The surface this nanobody covers is formed by two helical stretches and their neighbouring loops, and it mixes small and nonpolar side chains with acidic ones. It belongs to a DUF2795 domain-containing protein from Cupriavidus. All structures and binding effects described here are computed, and none comes from an experiment.

Target sequence: MANDKRPQGNPRPDRWDPDALGQALRGLDYPATRGALISTARDNAADDAIVDALMGIPEQNYRNAAEVSEAVARQLGA

Starting nanobody: QVQLQESGGGLVQAGGSLRLSCAASGRISSNFVMGWFRQAPGKEREFVAAVFLSSGFAYYADSVKGRFTISRDNAKNTVFLQMNSLKPEDTAVYYCAGLDENFLSRTEEYYDYWGKGTQVTVSS

The predicted pose of the binder on its target:
């Protein structure tokens, strides 16, 4: 059976979900600043864990999804 | 159009290693993501691993972390799946998949391009 349900419950700071990040940033135009990432994630009703991770990534101009994904993974998986 | 071609499948004993390759031909962007899904008989297809071609940043399913490594060769638009410490439950058809968008996904419905699959059989 397909098991593509989104994670539920409390934040999981030691785990990240690329689908949750992708959904959080849908509609984003790159390059993007951290502020634009956070604003987009909130507009898309992202889980608190994703928003918290975005608040912790470096201030820089993110050029594509790979840079954001790597930064979020470092923030969550240290 | 993008076409994906897998190679490297075969029969291997448990504990052994096998390396799969997937070559992409056609026009792809710098945001292309390539990955692997697998399907055992009677089961749904499941995510294995994927990598951003632009950076080499990769994500793995929990069931394969530490045993499988995905890598890329951008000069050839090719990704590799190095499979070590193989177990009988790794037996499946392995599909290369491609996503020419701005994110990496574990969800097969987001992937637009698919290879025909290569059989991996792990005997006990």
């Amino acid at each position: 059976m397909a098991n593509d349900k989104r994670p539920q419950g409390n934040p999981r700071p030691d785990r990240w979900d690329p689908d949750a990040l992708g959904q959080a940033l849908r509609g984003l135009d790159y390059p993007a600043t951290r502020g634009a990432l956070i604003s987009t994630a909130r507009d898309n009703a992202a889980d608190d864990a994703i928003v918290d991770a975005l608040m912790g990534i470096p201030e820089q101009n993110y050029r594509n999804a790979a840079e954001v994904s790597e930064a979020v993974a470092r923030q969550l998986g240290a | 159009q993008v076409q994906l071609q897998e190679s490297g499948g075969g029969l291997v004993q448990a504990g052994g290693s096998l390396r799969l390759s997937c070559a992409a031909s056609g026009r792809i962007s710098s945001n292309f993501v390539m990955g692997w899904f697998r399907q055992a008989p009677g089961k749904e297809r499941e995510f294995v691993a994927a990598v951003f071609l632009s950076s080499g940043f990769a994500y793995y399913a929990d069931s394969v972390k530490g045993r499988f490594t995905i890598s890329r060769d951008n000069a050839k638009n090719t990704v590799f799946l190095q499979m070590n410490s193989l177990k009988p439950e790794d037996t499946a058809v392995y599909y290369c998949a491609g996503l020419d968008e701005n994110f990496l996904s574990r969800t097969e419905e987001y992937y637009d391009y698919w290879g025909k699959g290569t059989q991996v059989t792990v005997s006990s």

Residues are numbered sequentially along each chain, without an antibody numbering scheme. Substitutions are always in the binder, and each candidate is compared with the parent, the best design up to that point.

At the outset, the binder's CDR2 loop sets F52 and F57 against the target helix running from A65 to A73, and Y59 against target W16 and P18. CDR3 covers the target from D17 to Q23 and reaches its Y30.

The first candidate is F52Y+E101D. F52 rests on target A65, A66 and S69, while E101 in CDR3 makes no lasting contact. Predicted affinity rises, and this becomes the parent. Y52 keeps the packing and adds a hydrogen bond to target S69, while binder F103 gains target L21 and L25, and binder N31 gains target N64. The hydroxyl is a plausible cause, although D101, still out of contact, could influence the loop's shape.

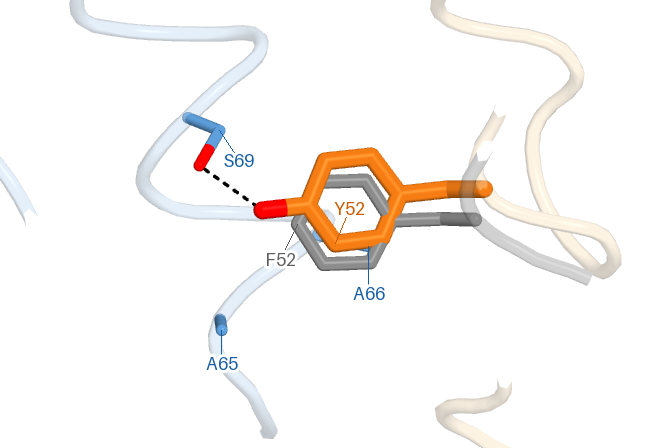
F52Y beside target A65, A66 and S69, with the old side chain gray, the new one orange and target residues blue. Only one of the repeated predictions is pictured each time, with dashes for its possible hydrogen bonds; the description keeps to bonds found in a majority of the models.

F103V alters a CDR3 ring that nestles among target L21, G22, L25, Y30, A65 and V68. The candidate ranks far lower, and no reliable binding mode emerges. Valine is probably too short to fill this largely nonpolar hollow between the helices.

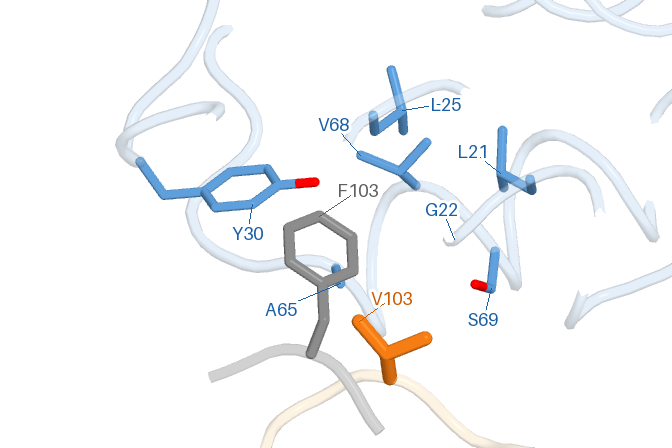
F103V with target L21, G22, L25, Y30, A65 and V68.

Y52F+F103L removes the hydroxyl bonded to target S69 and puts leucine in that same hollow. Computed binding goes down sharply, leaving the complex without a dependable geometry. Either change could contribute, though the starting design shows that F52 can support docking.

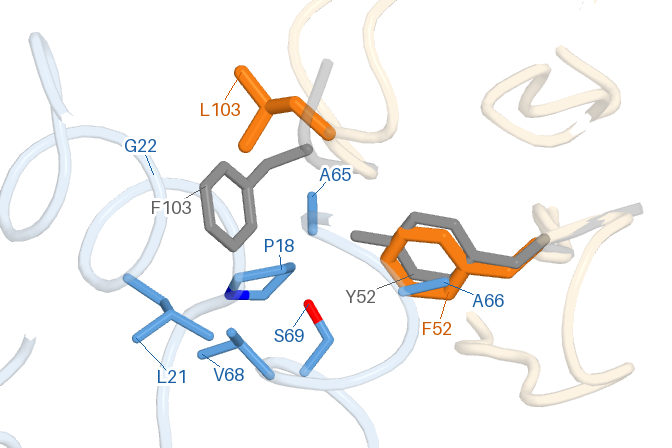
Y52F+F103L overlaid on the parent's pose, near target L21, G22, A65, A66 and S69.

S105D+Y110F changes two CDR3 hydrogen bonders: S105 pairs with target D19, and Y110 with target Q23. Predicted affinity falls. D105 brings a negative charge close to D19, F110 loses touch with the target, and binder T107 gives up its own bond to D19. Repulsion and lost hydrogen bonds likely outweigh a new salt bridge from binder R106 to D19.

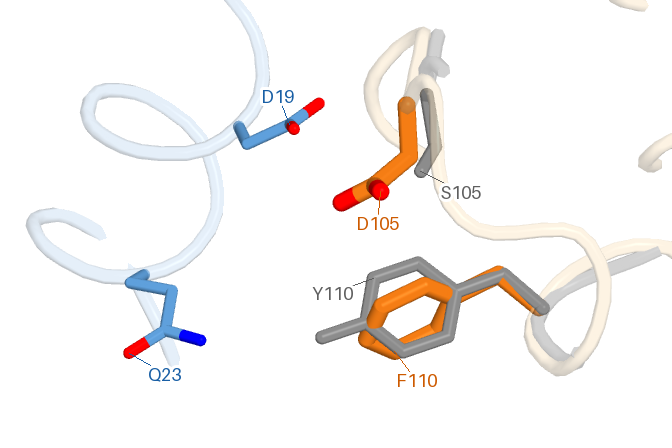
S105D+Y110F with target D19 and Q23.

In F57D+S105G, the residues replaced are a ring lying across target S69, E70 and A73 and the serine bonded to target D19. This is expected to be a much weaker binder, and its placement is uncertain. Aspartate would face the like charge of E70, and glycine has no hydroxyl for D19, so both are suspects.

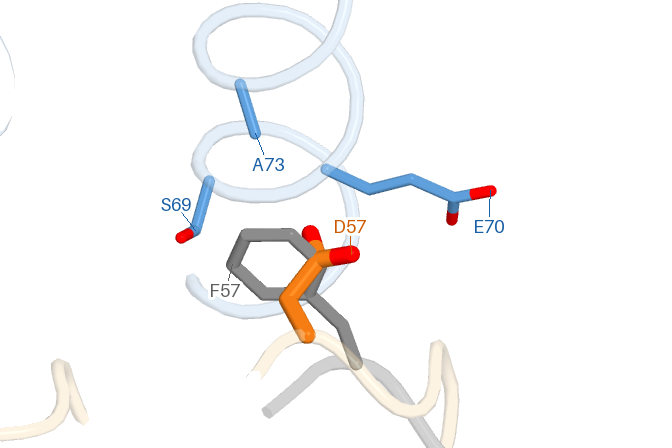
F57D with target S69, E70 and A73.

F103L now appears alone, replacing the ring in the hollow around target L25 and Y30. It ranks far below the parent. Of the ring's partners, leucine retains only target G22 and A65. Hydrophobicity alone seems insufficient here without the reach and flat face of an aromatic ring.

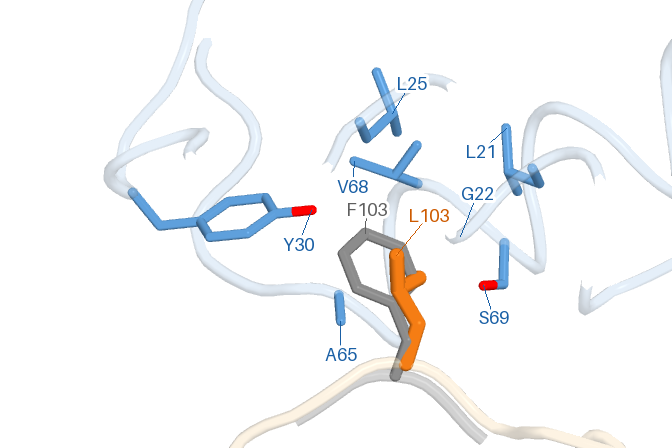
F103L with target L21, G22, L25, Y30, A65 and V68.

Y59K exchanges a CDR2 tyrosine that leans on target P18 for a long, positive side chain. Predicted affinity falls steeply, and the model cannot settle on a complex. Lost ring packing may play a part, but the contacts give no firm explanation.

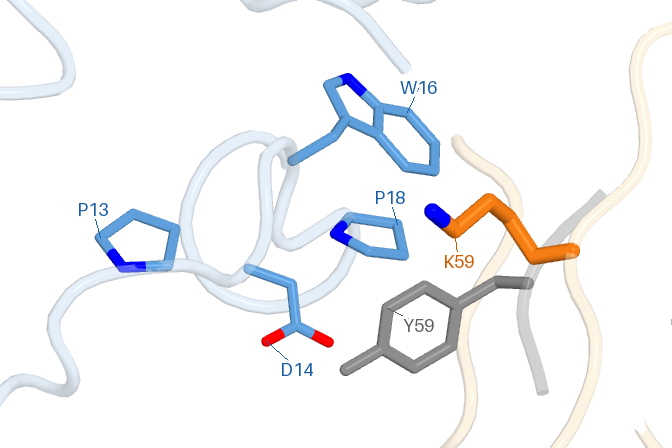
Y59K with target P13, D14, W16 and P18.

F57H+T107H places histidines where F57 covers target S69, E70 and A73 and where T107 hydrogen bonds to target D19. The result ranks much lower and has no trustworthy pose. Histidine is more polar than phenylalanine and bulkier than threonine, and either mismatch could be responsible.

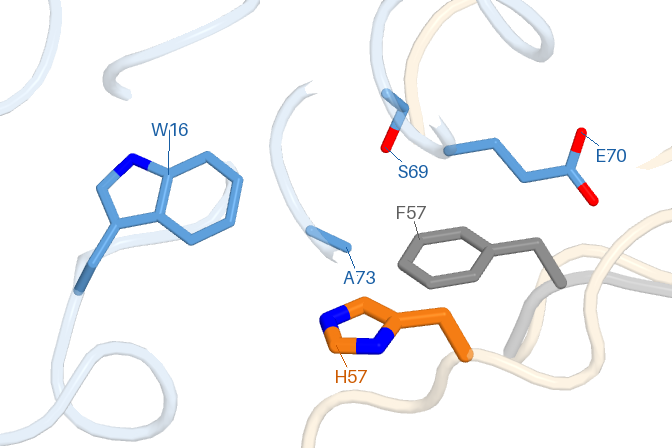
F57H with target W16, S69, E70 and A73.

Y52H+R106Y involves the tyrosine on target A65, A66 and S69, and a CDR3 arginine that forms a salt bridge to target D17, touches P18 and bonds through its backbone to D19. Computed binding goes down. H52 loses A65 and the hydrogen bond to S69. Y106 keeps the backbone bond and the contact with P18, but trades the salt bridge for a neutral hydrogen bond. The cost cannot be assigned to one site.

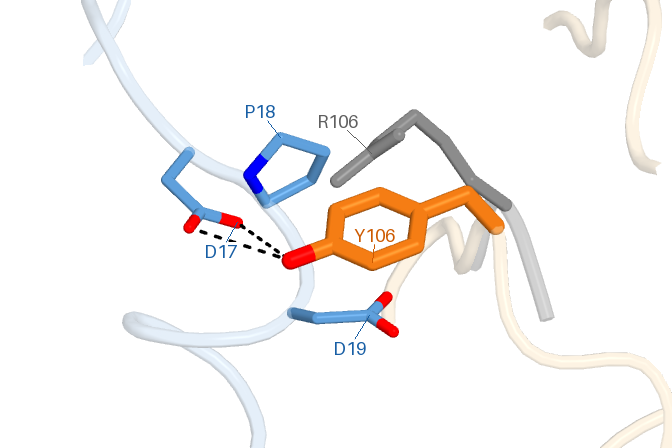
R106Y with target D17, P18 and D19.

F57I swaps the ring over target S69, E70 and A73 for a branched aliphatic group. A far weaker binder is predicted. Isoleucine reaches only A73, and binder Y52 and T107 lose their contacts with target A65 and D19, respectively. A broad ring probably covers this helix face better and helps seat its neighbours.

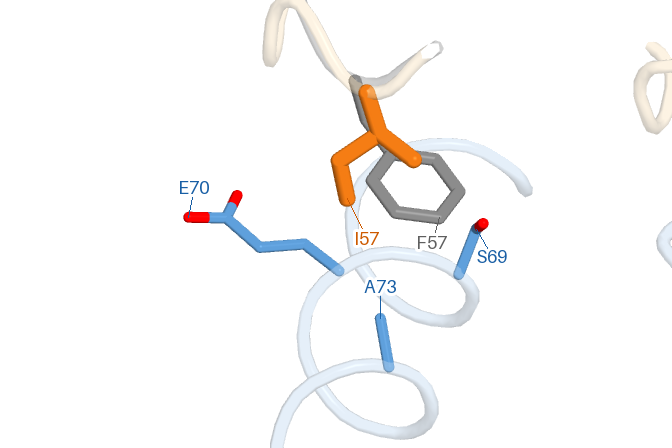
F57I with target S69, E70 and A73.

S55F enlarges a CDR2 serine that only grazes target A66 and E70. Predicted affinity drops a long way. The new ring does lie against target A66, S69 and E70, but binder F57 loses S69 and E70, and binder Y52 loses A65. The added bulk appears to compete for surface that is already well covered.

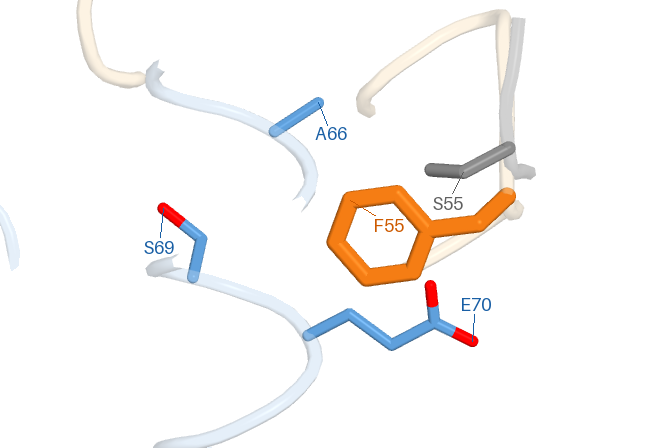
S55F with target A66, S69 and E70.

N31F+T107V replaces a CDR1 asparagine touching target N64 and the threonine bonded to target D19. This candidate ranks much lower, with no convincing docked arrangement. Valine has threonine's shape but cannot make its hydrogen bond, while phenylalanine may crowd the edge of the interface. Their effects are not separable.

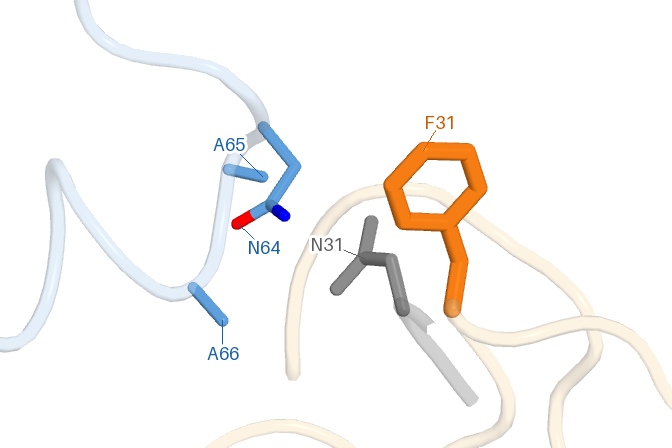
N31F with target N64, A65 and A66.

L99R+F103Y combines a CDR3 position that has no persistent target contact with the ring in the hollow by target L25 and Y30. Computed binding goes up, and both substitutions pass into the new parent. Y103 stays against target G22, L25, Y30 and A65 and hydrogen bonds to Y30, though it no longer engages L21 or V68. A ring with a polar tip plausibly suits a hollow edged by tyrosine. R99 remains off the target, but an indirect contribution cannot be excluded.

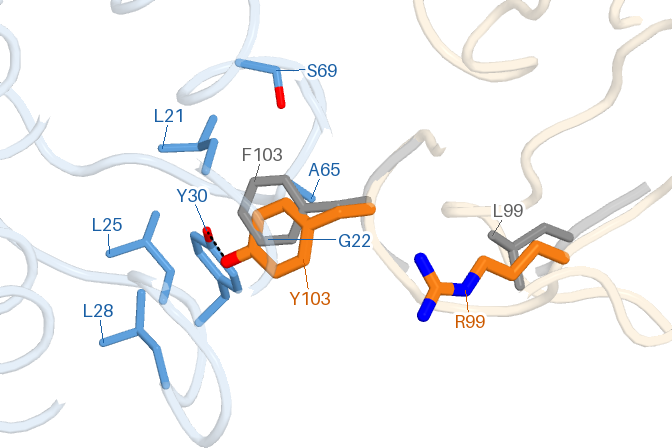
L99R+F103Y, with target G22, L25, L28, Y30 and A65 around position 103.

Y59D puts a short acid in place of the ring that, in this parent, contacts target W16 and P18. The candidate ranks higher and takes over as parent. D59 hydrogen bonds to W16, and binder R106 exchanges its salt bridge with target D17 for a bond to the W16 backbone. A ring is thus dispensable here. A compact hydrogen bond acceptor may be what fits, which would also account for the result with lysine.

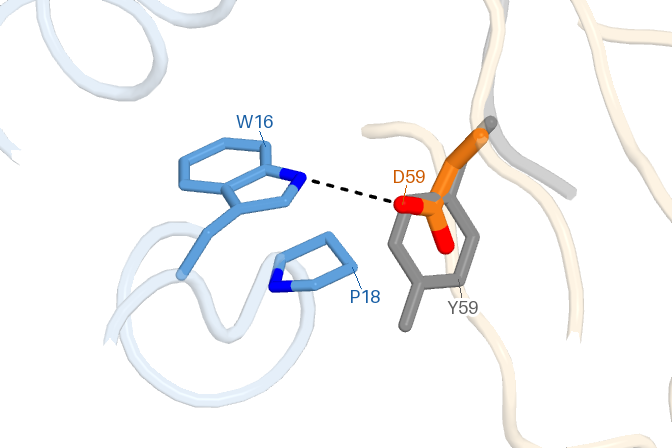
Y59D with target W16 and P18.

N102V changes a CDR3 asparagine that just brushes target A65. Predicted affinity falls. Valine makes only glancing contact with target Y30 and A65, and although binder D59 picks up target P18, binder Y110 loses its bond to target Q23. The effect may be indirect, with a branched side chain shifting the loop.

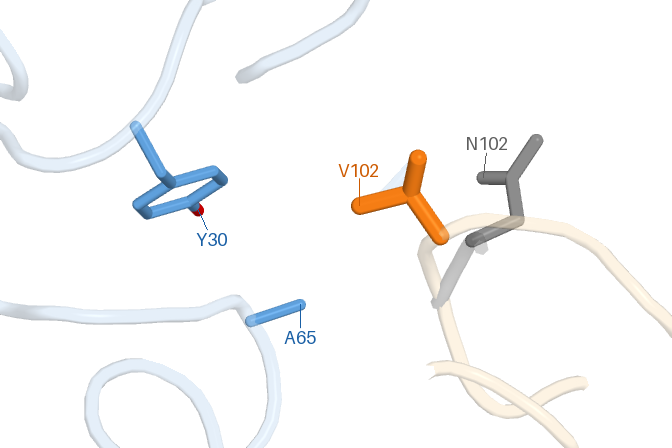
N102V with target Y30 and A65.

Y52L takes the ring and hydroxyl away from target A65, A66 and S69. The candidate is expected to be a much weaker binder and finds no well-defined pose. Leucine offers neither a flat face for the small helix residues nor a partner for S69, which probably explains the loss.

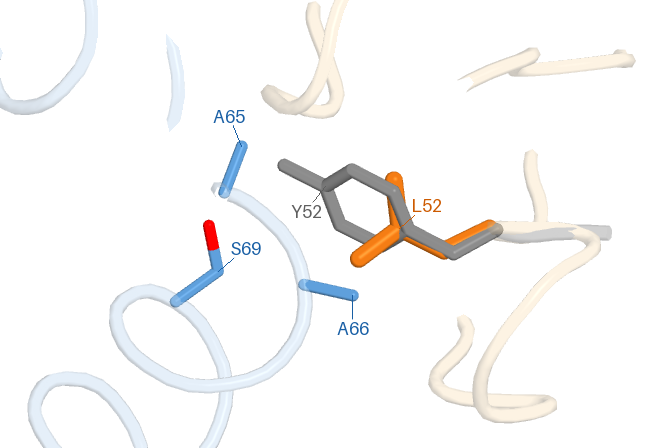
Y52L overlaid on the parent's pose, with target A65, A66 and S69.

Y52F+S105K replaces the residues whose hydroxyls bond to target S69 and D19. Computed binding goes far down, and the docking is unreliable. Lysine complements the charge of D19, but may be too long for a site that serine fits. The simultaneous loss at position 52 leaves this unproven.

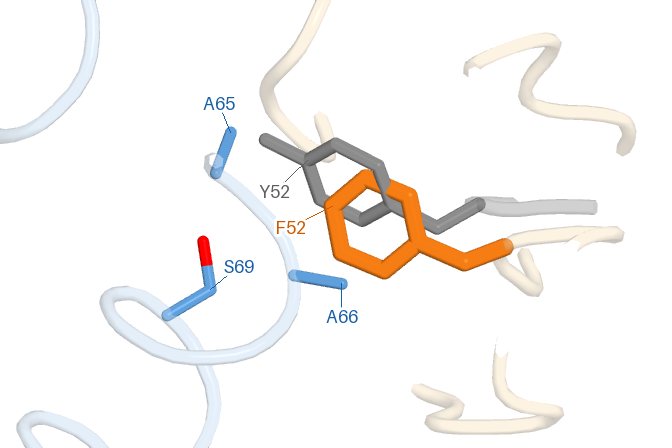
Y52F with target A65, A66 and S69.

S105F+Y110T alters the partners of target D19 and Q23. It ranks far lower, and no credible complex is obtained. Phenylalanine cannot hydrogen bond to D19, and the threonine hydroxyl probably falls short of Q23.

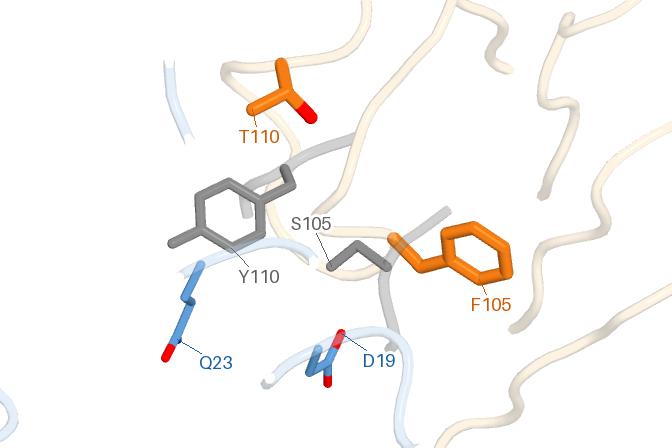
S105F+Y110T with target D19 and Q23.

N31Q+R106D lengthens an asparagine in faint contact with target N64 and reverses the charge of the arginine that touches target P18 and bonds to W16 and D19. Predicted affinity falls greatly, with no secure binding mode. An acid near target D14, D17 and D19 is likely to be repelled, although N31Q may share the blame.

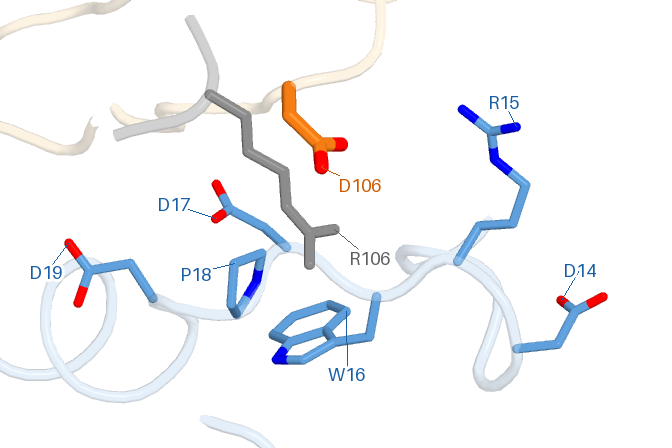
R106D with target D14, R15, W16, D17, P18 and D19.

The best design overall is the parent established by Y59D, carrying F52Y+Y59D+L99R+E101D+F103Y. It ranks far above the starting nanobody, and its interface is predicted with confidence.

Final nanobody: QVQLQESGGGLVQAGGSLRLSCAASGRISSNFVMGWFRQAPGKEREFVAAVYLSSGFADYADSVKGRFTISRDNAKNTVFLQMNSLKPEDTAVYYCAGRDDNYLSRTEEYYDYWGKGTQVTVSS

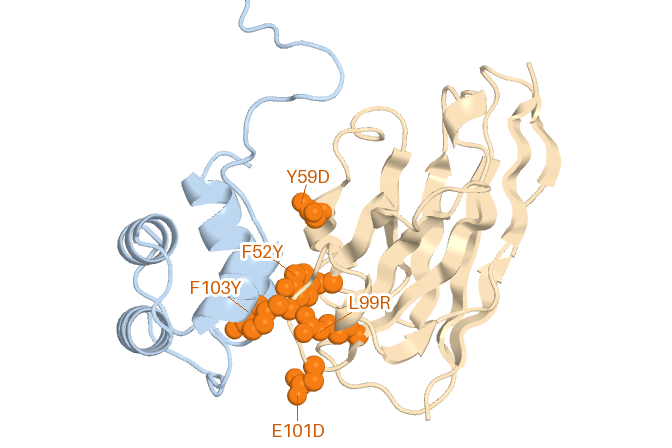
The final complex, with the target pale blue, the binder pale orange and side chains that differ from the start as orange spheres.

The predictions favor aromatic rings at three binder positions: tyrosine at 52, covering target A65 and A66 and bonding to S69; phenylalanine at 57, spanning target W16, S69, E70 and A73; and tyrosine at 103, filling the hollow by target G22, L25 and A65 and bonding to Y30. Aspartate is preferred at 59, where it bonds to target W16, even though binder D62 in the framework already lies close to the like charge of target D14.

Along CDR3, the favored design keeps L104 on target P18, the small hydroxyl side chains S105 and T107 on D19, R106 along W16 to D19, and Y110 reaching Q23. The support for positions 105, 106, 107 and 110 comes from paired substitutions, so their individual needs are less certain, and position 104 is never varied. The predictions argue against aliphatic replacements for the three rings, a large ring at 55, lysine at 59 and valine at 102, and more tentatively against acids at 105 or 106, facing the target's aspartates.